A phenylalanine at the end of a helix, with several arginines close by, marks the binding site on this target, an RES domain-containing protein from Lujinxingiaceae. All structures and effects on binding described here were computed, not measured.

Target sequence: MHAFRLTDAKYASTAFDGEGARRFGGRWNHRGSAVAYTSESLALATLEQLVHVAAGIPLNNRVAIRVDIPPELPIRTILPDQLPEDWRRVDGLRALKTLGSEWLLSQESALLRVPSVIIPSEFNLLINPAHPDLERLHFHPPEPFEFDPRLLS

Starting design, a 70-residue minibinder: GKRFLETFLIEQGDLVDYEAEFDPDDPNTLYIYLIEDDYEEEDKQELVQEMKDSFKEQHGITVISRKYDR

Predicted starting complex, target first:
């Protein structure tokens, strides 16, 4: 199994420390908990960032970092039908943050598969940087990543 | 105006959900509501400033942060 994270090249060496999510919170974590967000495909990782390009933020200087996950590692999966009906709306956000934060505290696994809000039949992968199994993941060298210009217009 | 859910991509590459609405009398003013209520003050100020700079530079939109009320 593998996953991808897109980040600014200047953050490539800290891409998986979970500090952005710790400082500001994320969809699946309350502020105060470190977690790294990845997508199961580079295409999904691309879409997750593209939905915000309408604000006109330049998406230059990106790197893609692939992570390989040994098949023997535990992965918890949350399916869309296990979520409240409103999980994609603002009223459902606290439930998602609670589920992810409880998973982080449990130390049950280094990995949690969660539905993408953008494409709910596909999955993002959360990585707990504090879990002992983190050292068993294989992080590939950063590769330069450019969005096709037709995606940015 | 009507509030909508949006997501901001921070410089580190993470996604932060927030609510927003335009001023009903000024389409160039955007109110934002950060959903977490327990930010460290320095972190909150950094995030809000990054959002203000991005919206101003990209669209000429003035961002005003308001207390979340949900």
């Amino acid at each position: 199994m593998h996953a991808f994270r897109l980040t600014d090249a200047k953050y490539a060496s800290t891409a998986f420390d979970g500090e952005g999510a710790r400082r500001f919170g994320g969809r699946w974590n309350h502020r105060g908990s470190a977690v790294a967000y990845t997508s199961e495909s580079l295409a999904l990782a691309t879409l997750e960032q593209l939905v915000h390009v309408a604000a006109g933020i330049p998406l230059n200087n990106r790197v893609a970092i692939r992570v390989d996950i040994p098949p023997e590692l535990p992965i918890r999966t949350i399916l869309p039908d296990q979520l409240p009906e409103d999980w994609r709306r603002v009223d459902g956000l606290r439930a998602l943050k609670t589920l992810g934060s409880e998973w982080l505290l449990s130390q049950e696994s280094a990995l949690l598969r969660v539905p993408s809000v953008i494409i709910p039949s596909e999955f993002n992968l959360l990585i707990n940087p504090a879990h002992p199994d983190l050292e068993r993941l294989h992080f590939h060298p950063p590769e330069p990543f450019e969005f096709d210009p037709r995606l940015l217009s | 105006g009507k509030r909508f859910l949006e997501t901001f991509l921070i410089e580190q590459g993470d996604l932060v959900d927030y609510e927003a609405e335009f001023d009903p009398d000024d389409p160039n003013t955007l109110y934002i509501y950060l959903i977490e209520d327990d930010y460290e003050e320095e972190d909150k100020q950094e995030l809000v400033q990054e959002m203000k700079d991005s919206f101003k530079e990209q669209h000429g939109i003035t961002v005003i942060s308001r207390k979340y009320d949900r």

That phenylalanine, the target's Phe24, lay against binder residues Ile10, Tyr39 and Leu47 in the starting model. Acidic binder side chains paired with the target's Arg5, Arg23, Arg27 and Arg31, and two binder strands met its His52. Each variant was made from and compared with the current lead, meaning the best design up to that point.

## Variant 1: T7I+Q12S+S65L

T7I+Q12S+S65L was predicted to bind far more weakly than the starting design. In the binder's first strand, Thr7 had rested on the target's His52 and made a backbone hydrogen bond with it, whereas isoleucine hardly reached it. At loop position 12, serine kept a backbone hydrogen bond to the target's Arg5 but lost its Thr7 and Tyr11. Position 65 stayed clear of the interface. The whole binder also shifted, and no single replacement could be blamed.

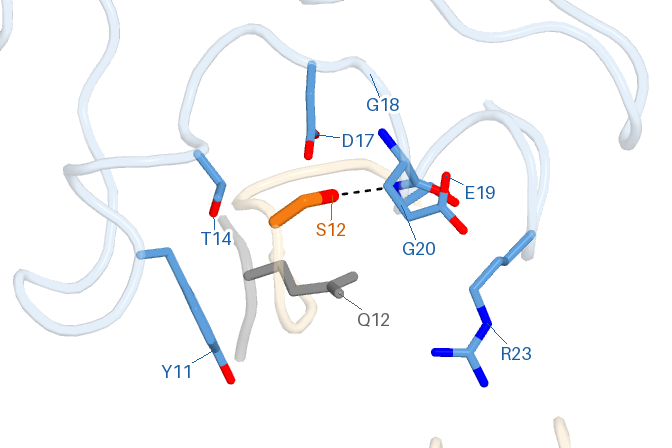
Q12S, with the old side chain in gray, the new one in orange, and target residues including Tyr11, Gly20 and Arg23 in blue. The close-ups each come from a single predicted structure, whose polar contacts are dashed; the text goes by what most predictions agree on, which may be fewer bonds.

## Variant 2: Q12E+D14S+L15N

The predicted effect of Q12E+D14S+L15N was strongly negative. In the lead, Gln12 touched the target's Tyr11, while on the second strand Asp14 paired with its Arg5 and Leu15 covered its His52. The variant could not be placed reliably, so its contacts were unknown. Removing a salt bridge and a hydrophobic contact side by side was a plausible cause.

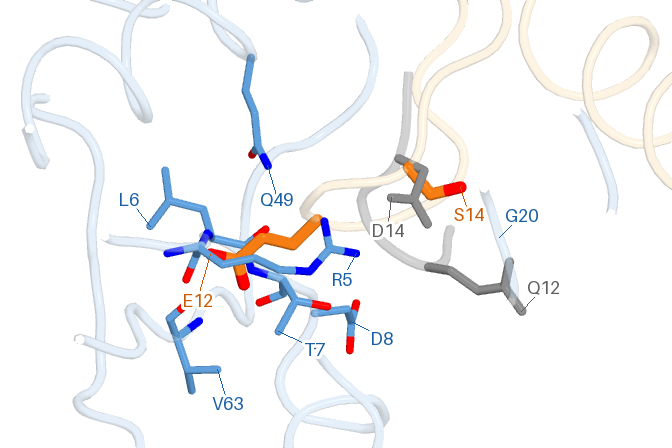
Q12E and D14S laid onto the lead's pose, near target residues Arg5, Thr7, Asp8 and Gly20.

## Variant 3: H59Q

H59Q left predicted binding essentially unchanged and was not kept. His59, on the binder's helix, had hydrogen-bonded to the backbone of the target's Ala54, and glutamine did likewise. Both side chains can donate a hydrogen bond, which suggested that the ring itself was dispensable.

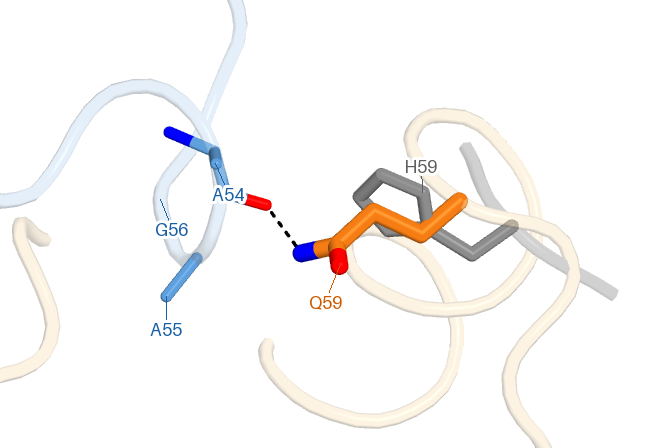
H59Q beside the target's Ala54, Ala55 and Gly56.

## Variant 4: E11R+E36Y+L47F

E11R+E36Y+L47F gave a much poorer predicted binder. The loop residues Glu11 and Glu36 had formed salt bridges with the target's Lys10 and Lys97, and Leu47 on the helix had leaned on its Phe24. No dependable pose emerged. Losing two negative charges and adding a positive one probably suited this basic surface badly, though the bulkier residue at 47 may also have contributed.

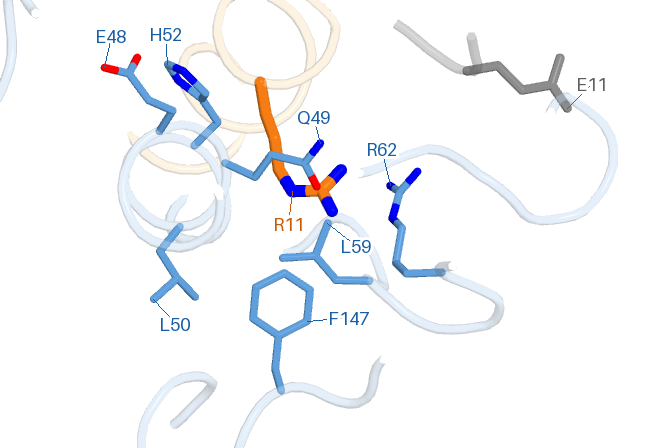
E11R superimposed on the lead's pose, with target residues including Glu48, His52 and Arg62.

## Variant 5: D14S

On its own, D14S was expected to reduce affinity sharply. Serine stayed against the target's Gly20 and hydrogen-bonded to the backbone of its Ala21, but the salt bridge to Arg5 was gone. The binder's His59 also lost its bond to the target's Ala54. A neutral hydroxyl was apparently no substitute for a carboxylate facing an arginine.

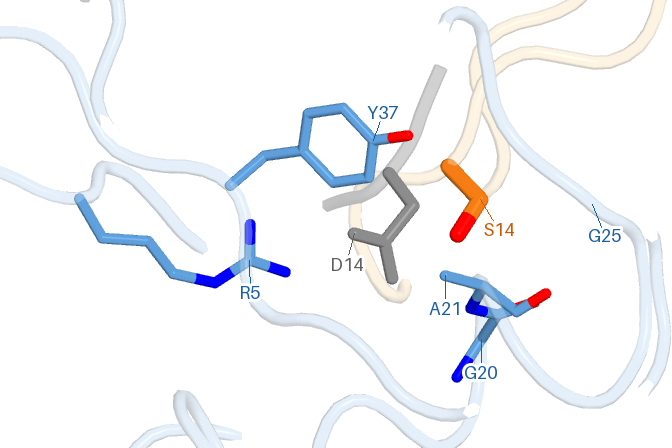
D14S with the target's Arg5, Gly20 and Ala21.

## Variant 6: D14E

D14E was predicted to bind more weakly than the current lead. Glutamate preserved the salt bridge to the target's Arg5 and touched both Gly20 and Ala21, while the binder's Thr7 gained a hydrogen bond to the target's Arg27. These contacts did not explain the decline. Keeping the charge seemed to limit the damage relative to serine, but the extra methylene may have fitted less comfortably.

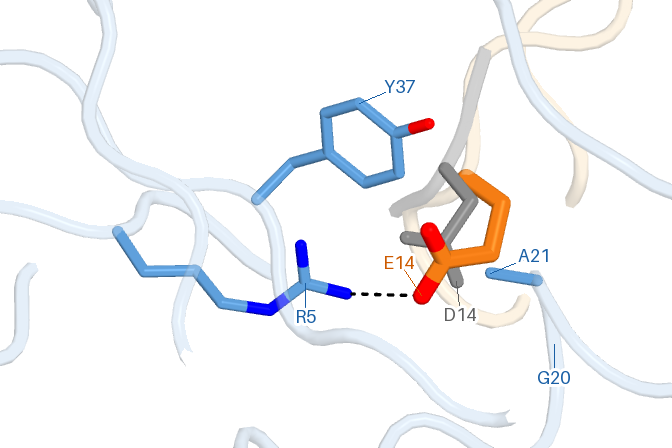
D14E among target residues Arg5, Gly20, Ala21 and Tyr37.

## Variant 7: I10A+Q12N+K56M

I10A+Q12N+K56M was expected to hurt binding severely. Ile10, on the first strand, had touched the target's Phe24, and Gln12 its Arg5, Thr7 and Tyr11, while Lys56 on the helix had no lasting contact. The variant's placement was too uncertain to interpret. Trimming isoleucine to alanine could have uncovered part of Phe24, but this variant did not separate the three effects.

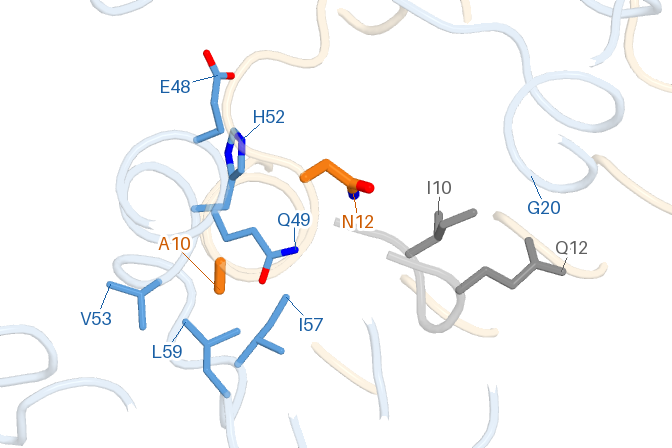
Q12N and I10A overlaid on the lead's pose, with target residues including Gln49, His52 and Ile57.

## Variant 8: E19A

The predicted effect of E19A was neutral, and the lead stayed as it was. Glu19, on the second strand, had lain against the target's Val90, which alanine only grazed. Elsewhere the binder's Glu6 and Phe8 picked up the target's Val53 and Ala54, while His59 of the binder lost its hydrogen bond. Either the Val90 contact mattered little or these changes offset one another.

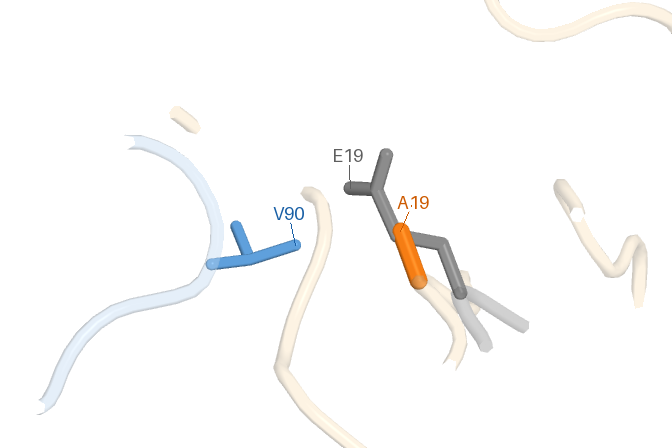
E19A next to the target's Val90.

## Variant 9: L47H

L47H was predicted to bind far more weakly. Leucine had offered a nonpolar surface to the ring of the target's Phe24, and with histidine the binder had no trustworthy placement. Since this was the only replacement, it suggested that a polar, flat side chain could not take over this hydrophobic contact.

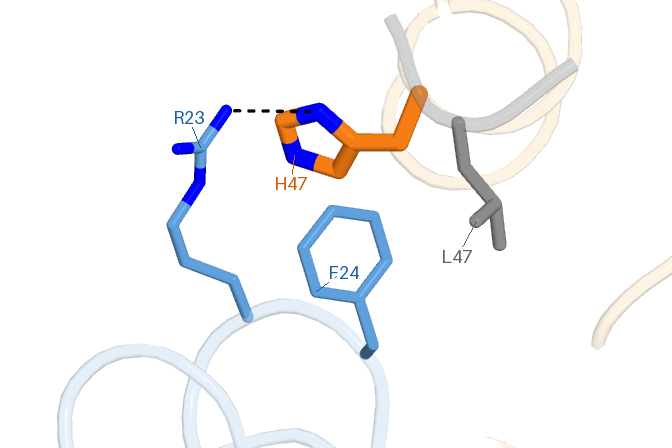
L47H alongside the target's Arg23 and Phe24.

## Variant 10: Q12N

Q12N made a better predicted binder and became the current lead. Asparagine, one methylene shorter than glutamine, retained the backbone hydrogen bonds to the target's Arg5 and Thr7 and the contact with its Tyr11, so the local contacts did not account for the gain. Farther away, the binder's Leu5 reached the target's Arg89, and the binder's Thr7 bonded to Arg27. The shorter amide may have let the binder settle more favorably. In hindsight, variant 7 probably suffered from its other replacements or from the combination.

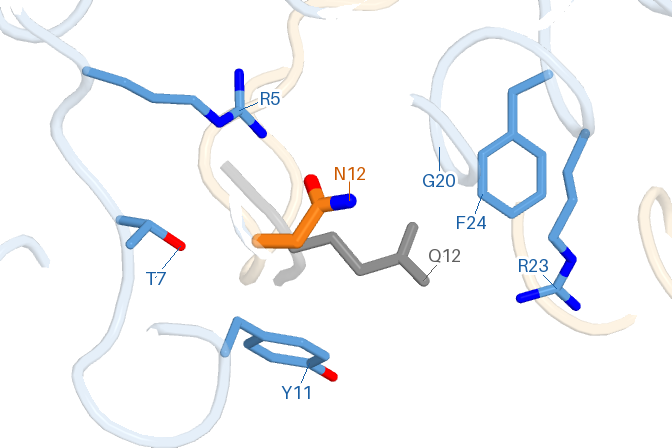
Q12N with target residues including Arg5, Thr7 and Tyr11.

## Variant 11: L5H+E40D+E50M

L5H+E40D+E50M was expected to enhance affinity, and all three replacements joined Q12N in the current lead. On the helix, Glu50 had scarcely reached the target's Ile57, whereas methionine lay against both Ile57 and Phe24. The binder's Phe8 also gained contact with Ile57. On the first strand, His5 kept the target's Val90 but gave up its Arg89 and Leu93, and loop position 40 remained at the fringe of its Arg31. A flexible nonpolar chain bridging two hydrophobic residues was the likeliest source of the gain, although E50M was not tested alone.

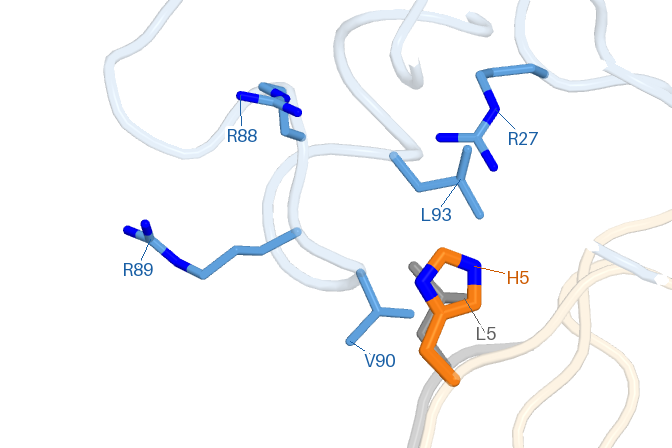
L5H near the target's Arg89, Val90 and Leu93.

## Variant 12: F8T+V16Y+Q58Y

For F8T+V16Y+Q58Y, the predicted effect was negative. Phe8 on the first strand and Gln58 on the helix had together engaged the target loop from Ala55 to Pro58, and neither new residue held a stable contact. The backbone hydrogen bond between the binder's Leu9 and the target's Ile57 also disappeared. Tyr16, on the second strand, touched the target's Phe24 as valine had. A looser hold on the loop was a reasonable explanation.

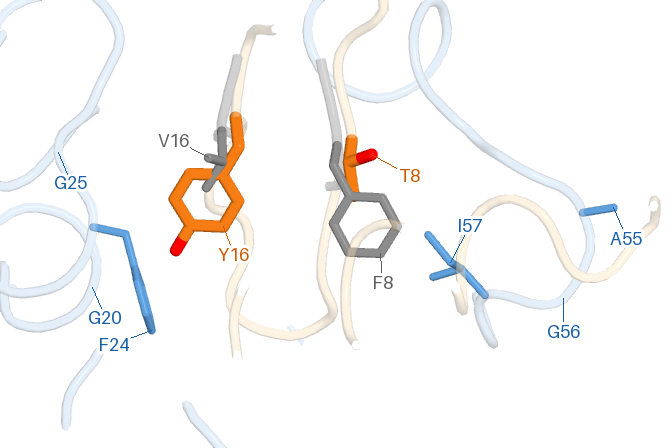
F8T and V16Y with the target's Phe24, Ala55, Gly56 and Ile57.

## Variant 13: E19T+D43Q+F55Y

A large drop in predicted affinity followed E19T+D43Q+F55Y. Asp43, on the helix, had formed a salt bridge with the target's Arg23 and touched its Phe24, but glutamine instead hydrogen-bonded to its Arg31. Thr19 only brushed the target's Val90, and Tyr55 kept phenylalanine's contact with its Ala55. Because alanine had been tolerated at 19, the lost charge at 43 was the main suspect, though unproven.

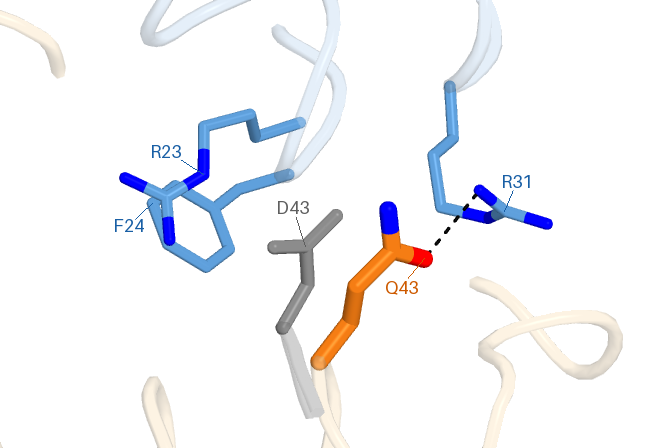
D43Q among the target's Arg23, Phe24 and Arg31.

## Variant 14: F8V+E11V+Q58I

F8V+E11V+Q58I was a poorer predicted binder than the current lead. Valine at 11 removed a negative charge from beside the target's Asp8, but also the salt bridge to its Lys10. Val8 and Ile58 lost touch with the target, and the backbone bond from the binder's Leu9 to the target's Ile57 again vanished. The resemblance to variant 12 suggested that Phe8, Gln58 or both secured that target loop.

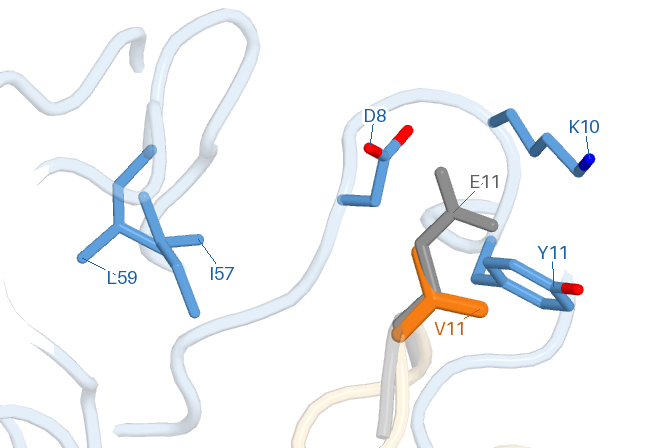
E11V near target residues Asp8, Lys10, Tyr11 and Ile57.

## Variant 15: L47G

L47G was expected to reduce affinity drastically. Glycine removed the side chain that had met the target's Phe24, and no reliable complex was obtained. Glycine can also destabilize a helix, but the similar result with histidine pointed to the loss of leucine's hydrophobic contact as the shared cause.

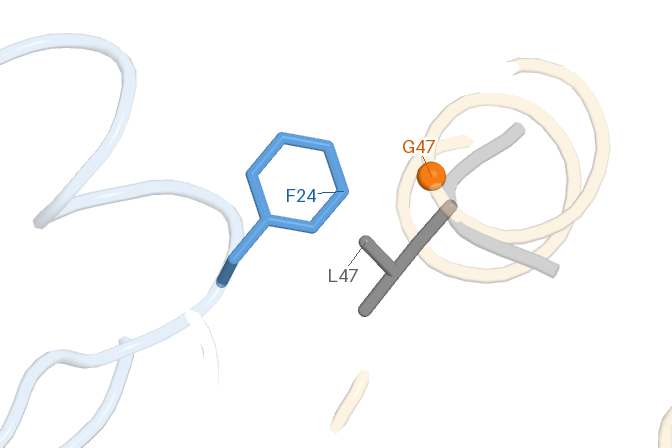
L47G and the target's Phe24.

## Variant 16: D38L+D40E+F55M

With D38L+D40E+F55M, the design was predicted to bind more weakly. At loop position 38, leucine kept the backbone hydrogen bond to the target's Arg31 but lost aspartate's salt bridge and close packing. Position 40 remained marginal, and Met55 on the helix drew away from the target's Ala55. The binder's Leu9 also lost its backbone bond to the target's Ile57. The missing charge, the missing aromatic ring or both could have been responsible.

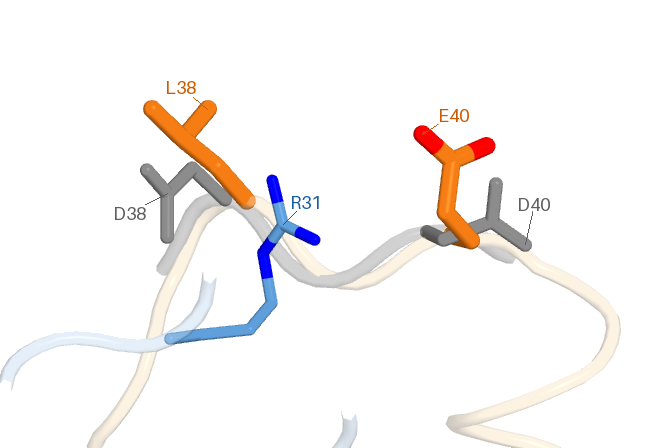
D38L and D40E beside the target's Arg31.

## Variant 17: I10N+N12G+L15F

I10N+N12G+L15F had a strongly negative predicted effect. The polar Asn10 made only glancing contact with the target's Phe24, where isoleucine had packed. Gly12 preserved the backbone hydrogen bonds but had no side chain for the target's Tyr11. Phe15 extended leucine's contact with the target's His52 to its Glu48 and Gln49, yet this wider footprint apparently did not make up for the losses.

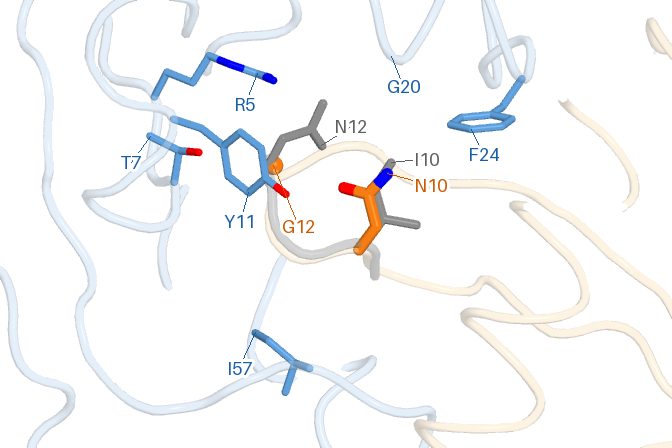
N12G and I10N with target residues including Arg5, Thr7, Tyr11 and Phe24.

## The final design

The best design overall was variant 11, which carried L5H+Q12N+E40D+E50M. It was predicted to bind far more tightly than the starting design, and its interface was modelled with confidence.

Final sequence: GKRFHETFLIENGDLVDYEAEFDPDDPNTLYIYLIEDDYDEEDKQELVQMMKDSFKEQHGITVISRKYDR

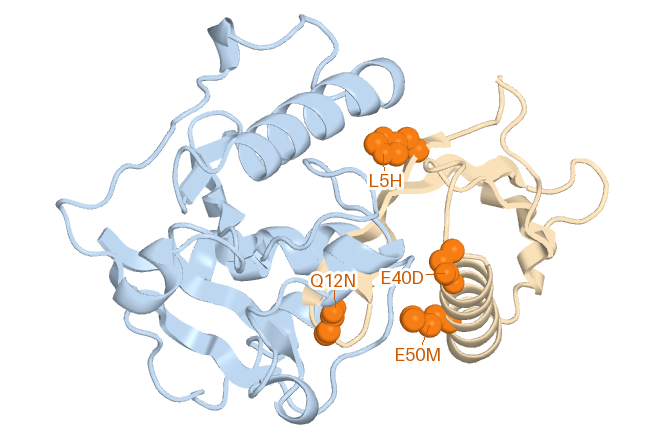
The whole final complex, with the target in pale blue, the binder in pale orange and the side chains that differ from the start as orange spheres.

## What this target wants from a binder

The predictions favored nonpolar side chains around the target's Phe24 and Ile57. The evidence was clearest for the binder's Leu47, where neither histidine nor glycine was tolerated. Support for Ile10 and Met50 came only from combined replacements, as did that for Phe8 and Gln58 along the target's Ala55 to Pro58 loop.

Around this patch, the predictions favored acidic residues facing the target's basic ones. At binder position 14, opposite the target's Arg5, aspartate was preferred to glutamate and strongly preferred to serine. The binder's Glu11, Glu36, Asp38 and Asp43 also formed salt bridges, and every variant that removed one fared worse, though always alongside other changes. At position 12, beside the target's Tyr11, asparagine was preferred to glutamine.

Binder positions 19 and 59 offered some freedom, accepting alanine and glutamine respectively. The predictions argued against neutralizing or reversing the paired acidic residues, placing small or polar side chains at positions 10 and 47, and replacing Phe8 and Gln58 together.